Designing a minibinder for phosphoribosyl-AMP cyclohydrolase

The target, phosphoribosyl-AMP cyclohydrolase: MQLKTLVTATALGLGLGTAGLANATEVTHLGGDITEEQVLEAQRAWGDALVAISNTYEAEGIEAASALAEEIIASAYGYDMGPVLFKPTLAEAPQTFRTTPEGALAYFVGHSDEYSEDSGFALKGWQEVTIDNAAIFISGDTALTMGNVSILDADGNTTTVDKTWGFHLDDEGALRIVLHHSSLPFTGDE

The starting binder, 66 residues long: EIVYVPKKIALDKDFFKAIRKKYGGANSFALAISLINKAQEILKNPDYKKNLVEYKGKEYVKVKKD

Computed backbone of the complex, before any changes:
């Protein structure tokens, strides 16, 4: 006699579904060919690229790190599609916005007379980047994300920032960064 | 499959373009970065020389593509 079926199925469906929603990334998808997995991979690739530049600087110095960063910016960011909406955490007035590839390069590797206050964010010995999206919004050829990025340095200290990305598909179907805004989280208790 | 990653990435400005040409567009950046990171990890190991190849005066790291 088989009398177990009704109780088991109902209890499992309810318990798991409701408990998981409080901790999950909220994903909205209004159509188009972009998948959540493509967005996550593009973000992970950006984090791994930051680590690769840091490692290249330590092993080979500034000329090598700058050459690698230039290729990374050309490949990952949409500067060939239009200005990129880039406000990085450590850029300060009057050169806050890095809407050109030269401005982005200077932010990441410094050593720029035009951007003389840049110390090179990518040169700080970064070891690991962790991305924790609060929400992802996908529509058509565009994906937007908001969440935290945590970056581990060689001393074991972690810097966490609030980060918003905008991605857009290029002509070959690759996600290109077209918006990149980053800031320190507000704290009320200095 | 084995991919040969330049040991000194700055000596090969065409690496990203070569990966894009060989493996196609959508994820070629992520693949190129993954290969660079794997090569850098190999170079940190004490036995890294067993993964080096020399060709025409340049050194390359043998990396398994996932």
């Amino acid at each position: 006699m088989q009398l177990k079926t009704l109780v088991t199925a109902t209890a499992l469906g309810l318990g798991l579904g409701t408990a998981g929603l409080a901790n999950a990334t909220e994903v909205t998808h209004l159509g188009g060919d972009i998948t959540e997995e493509q967005v996550l991979e593009a973000q992970r690739a950006w984090g791994d690229a930051l680590v690769a530049i840091s490692n290249t600087y330590e092993a080979e110095g500034i000329e090598a790190a700058s050459a690698l960063a230039e290729e990374i910016i050309a490949s990952a960011y949409g500067y060939d599609m239009g200005p990129v909406l880039f406000k990085p955490t450590l850029a300060e007035a009057p050169q806050t916005f890095r809407t050109t590839p030269e401005g982005a390069l200077a932010y990441f590797v410094g050593h720029s007379d035009e951007y003389s206050e840049d110390s090179g964010f990518a040169l700080k010995g970064w070891q690991e980047v962790t991305i924790d999206n609060a929400a992802i919004f996908i529509s058509g050829d565009t994906a937007l994300t908001m969440g935290n990025v945590s970056i581990l340095d060689a001393d074991g200290n972690t810097t966490t920032v609030d980060k918003t990305w905008g991605f857009h598909l290029d002509d070959e179907g690759a996600l290109r960064i077209v918006l990149h805004h980053s800031s320190l989280p507000f704290t009320g208790d200095e | 499959e084995i991919v040969y990653v330049p040991k000194k990435i700055a000596l090969d400005k065409d690496f990203f373009k070569a990966i894009r040409k060989k493996y196609g567009g959508a994820n070629s950046f992520a693949l190129a970065i993954s290969l660079i990171n794997k090569a850098q990890e190999i170079l940190k190991n004490p036995d890294y020389k067993k993964n080096l190849v020399e060709y025409k005066g340049k050194e390359y790291v043998k990396v398994k593509k996932d």

The site is a mostly helical surface where the target's nonpolar Ala45, Ala49, Ala52, Leu68 and Ile72 lie among its acidic Glu41, Asp48, Glu60 and Glu71. The binder meets it with two helices. All structures and binding effects here are computed predictions, not experimental measurements. Each variant is made from and compared with the parent sequence, the best design so far, which changes only when a variant improves on it.

Problem. Would Q40K, in the binder's second helix, make a stronger or a weaker candidate?

Solution. Weaker, by prediction. Binder Gln40 rests against target Ala52 and Asn55, hydrogen bonding to Asn55, Thr56 and the Ala52 backbone. Lysine keeps only the Thr56 bond. An amide, which both donates and accepts hydrogen bonds, probably suits this spot better.

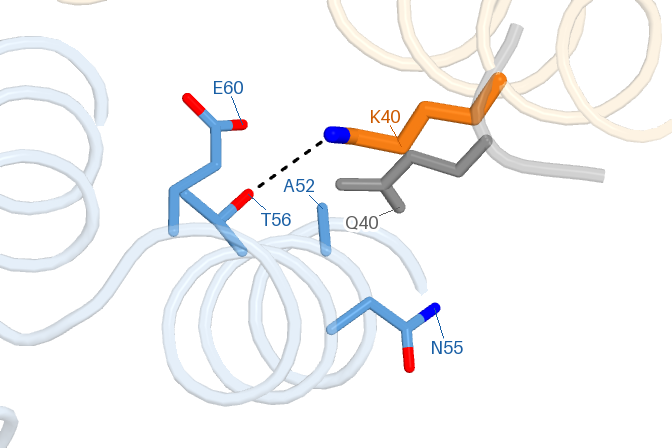
Q40K near target Ala52, Asn55, Thr56 and Glu60, with the old side chain gray, the new one orange and target residues blue. Here and below, any dashes link polar atoms that lie close in one sampled model; the discussion ignores those that don't recur across predictions.

Problem. Is the variant with F16I in the first helix and N37L in the second a poorer binder than the parent sequence?

Solution. No, it is predicted to be better, and both mutations are kept. Binder residue 16 trades target Leu68 for Ile72 while staying against Glu71, which now hydrogen bonds to the binder's backbone at Ile16 and Lys17. Binder Leu37 gives up asparagine's bond to the target's Asp48 backbone but covers Asp48, Val51 and Ala52. Better nonpolar fit may explain the gain, though neither mutation can be credited alone.

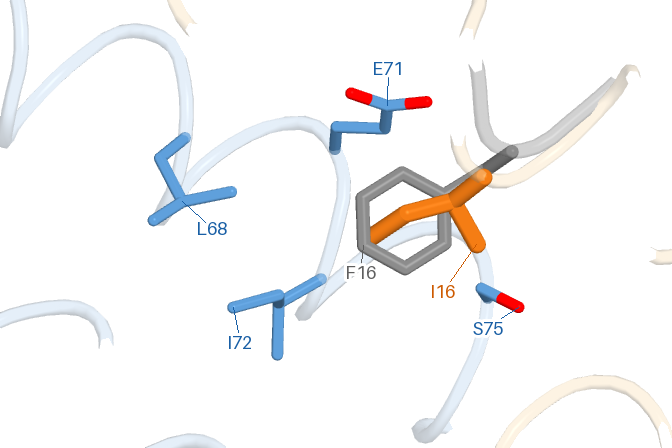
F16I beside target Leu68, Glu71, Ile72 and Ser75.

Problem. Do the loop mutations K7L and G24K help or harm binding?

Solution. They are predicted to harm it. Binder Lys7 only grazes target Glu60, and neither new residue makes a lasting contact. The binder shifts, losing its backbone bonds to target Glu71, for reasons the local contacts do not reveal.

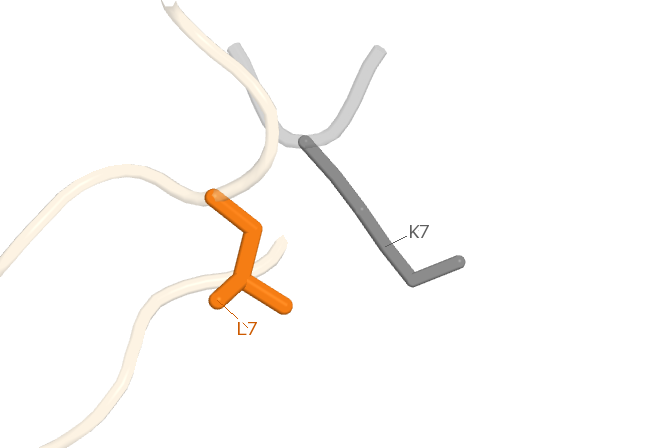
K7L, with no target residue close enough to draw.

Problem. Say whether A10L, in the first helix, raises binding.

Solution. It does in the prediction, and it joins the parent sequence. Binder Ala10 touches only target Ala64, whereas leucine also reaches Glu63. Neighbouring binder Ile9 gains contact with target Thr56 and a backbone bond to Glu60. The longer side chain seems to seat this end of the helix better, although binder Asp14 now approaches the like charge of target Glu71.

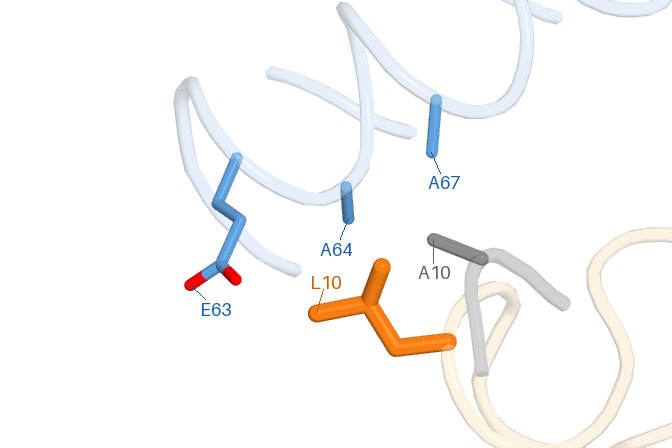
A10L beside target Glu63, Ala64 and Ala67.

Problem. Would I16V, F29L and L37M, spanning both helices, make a stronger or a weaker candidate?

Solution. Far weaker, as modelled. In a shifted pose, binder Val16 touches target Leu68 in place of Glu71 and Ile72. Binder residue 29 keeps target Ser75 and Ala76 but loses Ala45 and Ile72, and binder Met37 loses target Ala52. Leucine may be too small to replace the aromatic ring, but any of the three could contribute.

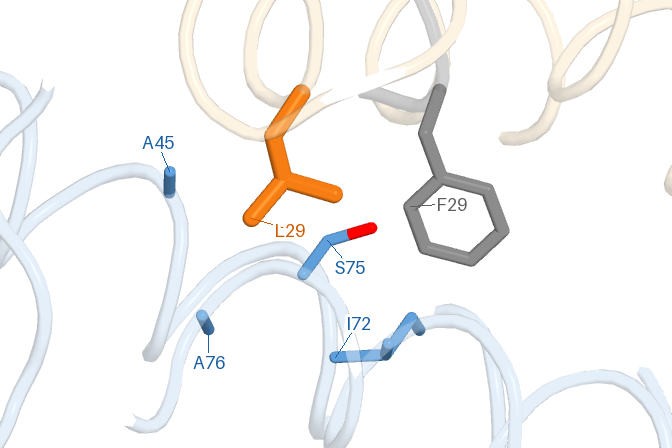
F29L near target Ala45, Ile72, Ser75 and Ala76, with the old binder laid onto the new pose.

Problem. Is the variant with K13Q in the first helix and A30W in the second a poorer binder?

Solution. Yes, far poorer by prediction, with no reliable bound arrangement. In the parent sequence, Lys13 skims target Ala67 and Glu71, while binder Ala30 sits against target Glu41. Tryptophan plausibly overfills that space, though its effect is not isolated.

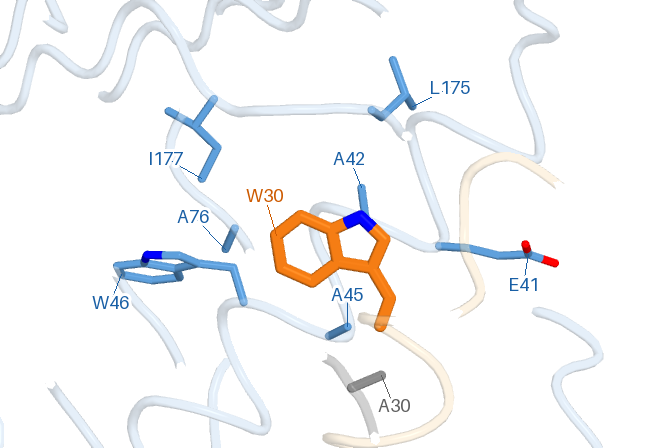
A30W among target residues including Glu41, Ala45 and Trp46.

Problem. Do L10I and A30G, one in each helix, help or harm binding?

Solution. They greatly harm predicted binding. Binder Ile10 loses target Glu63 and Ala64, and binder Gly30 leaves target Glu41 and only brushes Ala45. The binder moves, bringing its Leu11 onto target Leu68, Glu71 and Ile72. Both replacements favor helices less than the residues they replace, which may contribute.

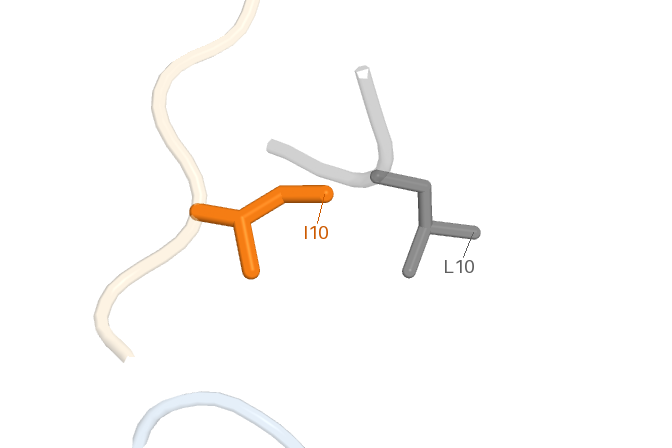
L10I, with the old binder laid onto the new pose and no target residue near enough to draw.

Problem. Say whether N27H with L37D, both in the second helix, raises binding.

Solution. It doesn't; predicted binding falls sharply, and the binder cannot be placed with confidence. In the parent sequence, Asn27 touches target Glu41, and binder Leu37 covers target Asp48, Val51 and Ala52. Aspartate would put a negative charge beside an acid and nonpolar groups, a likely penalty, though histidine may share the blame.

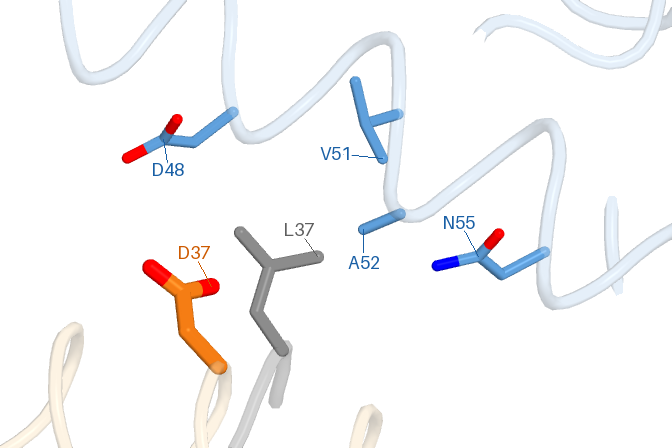
L37D laid onto the earlier pose, near target Asp48, Val51, Ala52 and Asn55.

Problem. Would I16L with N27S, one in each helix, make a stronger or a weaker candidate?

Solution. Much weaker, as computed. Binder Ser27 hydrogen bonds to target Glu41, but binder Leu16 loses target Glu71 and Ile72 and scarcely reaches Ser75. The pose changes, and binder Ile9 loses target Thr56 and Glu60. The new bond apparently cannot offset a displaced first helix.

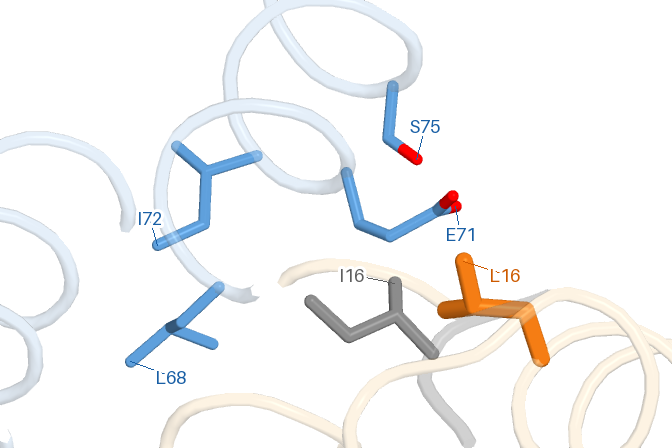
I16L near target Leu68, Glu71, Ile72 and Ser75.

Problem. Is the first-helix variant D12L a poorer binder than the parent sequence?

Solution. Yes, it is predicted to be far poorer. Binder Asp12 has no steady partner, and leucine only grazes target Leu68. Some packing appears elsewhere, but the backbone bonds from binder Ile9 to target Glu60 and from binder Ile16 to target Glu71 disappear, perhaps outweighing it in this sequence.

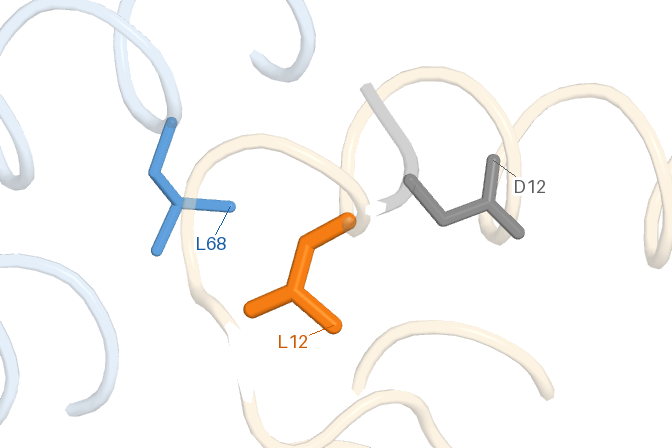
D12L near target Leu68, with the old binder laid onto the new pose.

Problem. Does I16F, with the loop mutation A26L, help or harm binding?

Solution. The pair harms predicted binding severely. The restored binder Phe16 touches target Leu68 and Glu71 but loses Ile72, and the backbone bonds to Glu71 go too. Binder Leu26 settles against target Gly173, which alanine only brushes. The result fits a preference for isoleucine at binder position 16 without proving it.

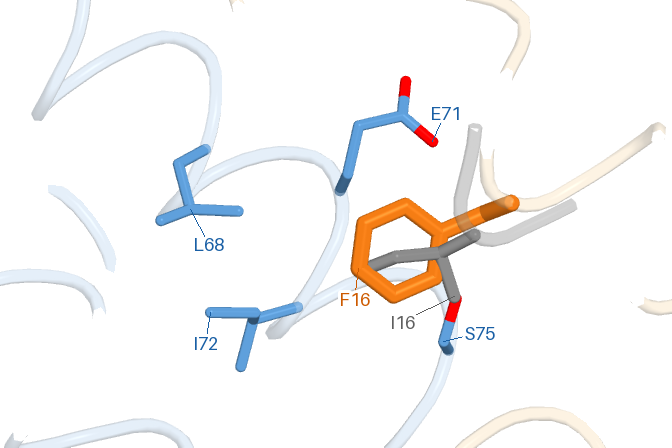
I16F near target Leu68, Glu71, Ile72 and Ser75.

Problem. Say whether S34D, in the second helix, raises binding.

Solution. It doesn't; computed binding is much lower. Neither side chain holds a target contact, yet the binder shifts, and its Ile9 and Leu10 lose contacts with target Thr56, Glu60 and Glu63. Local contacts do not explain why.

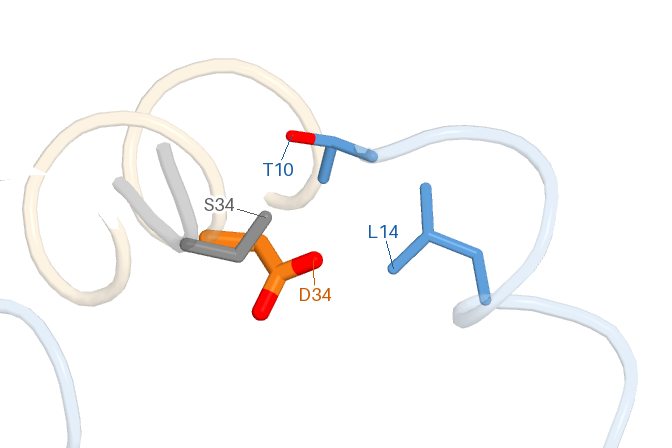
S34D near target Thr10 and Leu14, with the old binder laid onto the new pose.

Problem. Would L10D with D14E, both in the first helix, make a stronger or a weaker candidate?

Solution. Far weaker, by prediction. The binder moves, and neither new residue engages the target steadily. Binder residue 14 escapes the like charge of target Glu71, but binder residue 10 loses target Glu63 and Ala64. Aspartate is probably a poor substitute for leucine beside that glutamate.

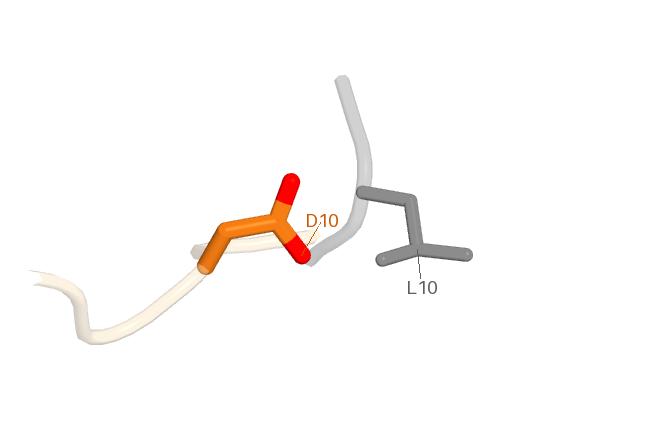
L10D, with the old binder laid onto the new pose and no target residue within drawing range.

Problem. Is the variant with D12S and Q40M, one in each helix, a poorer binder?

Solution. Yes, it is expected to be far poorer, and no dependable pose emerges. Binder Asp12 has no stable contact to lose, whereas methionine cannot reproduce the hydrogen bonds of binder Gln40. That makes Q40M the likelier cause, though D12S may also matter.

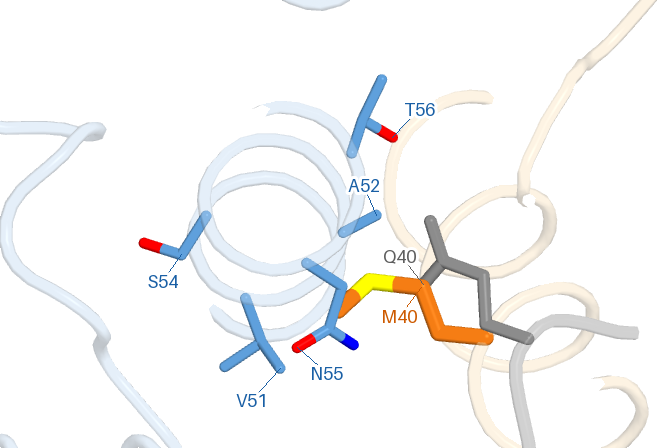
Q40M laid onto the earlier pose, near target Ala52, Asn55 and Thr56.

Problem. Do I9G and D12L in the first helix, with S34D in the second, help or harm binding?

Solution. They help predicted binding, and all three are kept. Binder Gly9 gives up packing against target Thr56 and Leu68 but retains the backbone bond to Glu60, while binder Leu12 now rests on target Leu68. Binder Lys13 and Lys17 press against target Glu71, with Lys17 forming a salt bridge, and binder Asp14 no longer crowds that charge. Binder Ile16 loses its backbone bond and target Ile72, and binder Asp34 still has no steady partner.

D12L and S34D each fare far worse alone, so their effects depend on context. Removing the Ile9 side chain may let Leu12 take its place on target Leu68, but no variant tests I9G by itself.

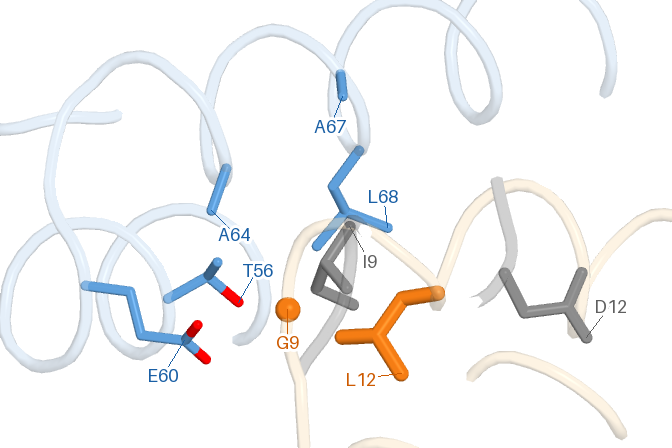
I9G and D12L near target Thr56, Glu60, Ala64, Ala67 and Leu68.

The best design carries I9G, A10L, D12L, F16I, S34D and N37L. It is predicted to bind far better than the start, with a confidently modelled interface.

Its sequence: EIVYVPKKGLLLKDFIKAIRKKYGGANSFALAIDLILKAQEILKNPDYKKNLVEYKGKEYVKVKKD

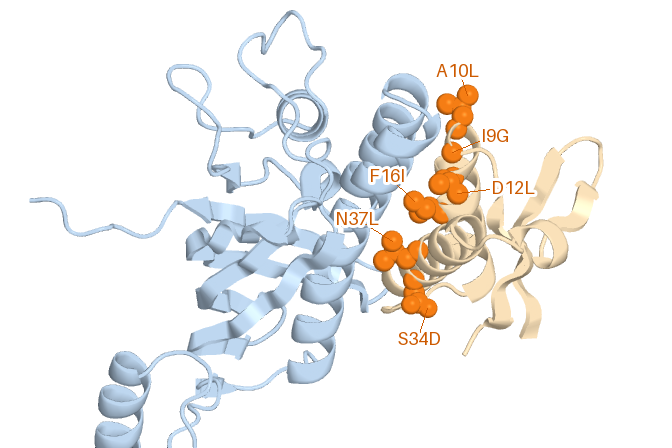
The final complex, with the target pale blue, the binder pale orange and side chains that differ from the start as orange spheres.

On the binder's second helix, the predictions favor a nonpolar face: aromatic Phe29 across target Ala45, Ile72, Ser75 and Ala76, small Ala30 against target Glu41, and aliphatic Ile33 and Leu37 along the target's Asp48 to Ala52 stretch. The amide of binder Gln40 completes it with hydrogen bonds to target Ala52, Asn55 and Thr56.

On the first helix, they favor Leu10 against target Glu63 and Ala64, a backbone bond from position 9 to target Glu60, and Ile16, Lys13 and Lys17 around the target's acidic Glu71. Binder Leu12 and Asp34 are favored only in combination with each other and Gly9. The predictions argue against replacing binder Gln40 and, less certainly because the mutations come in groups, against acids at binder positions 10 and 37, a smaller residue at 29, tryptophan or glycine at 30, and valine, leucine or phenylalanine at 16.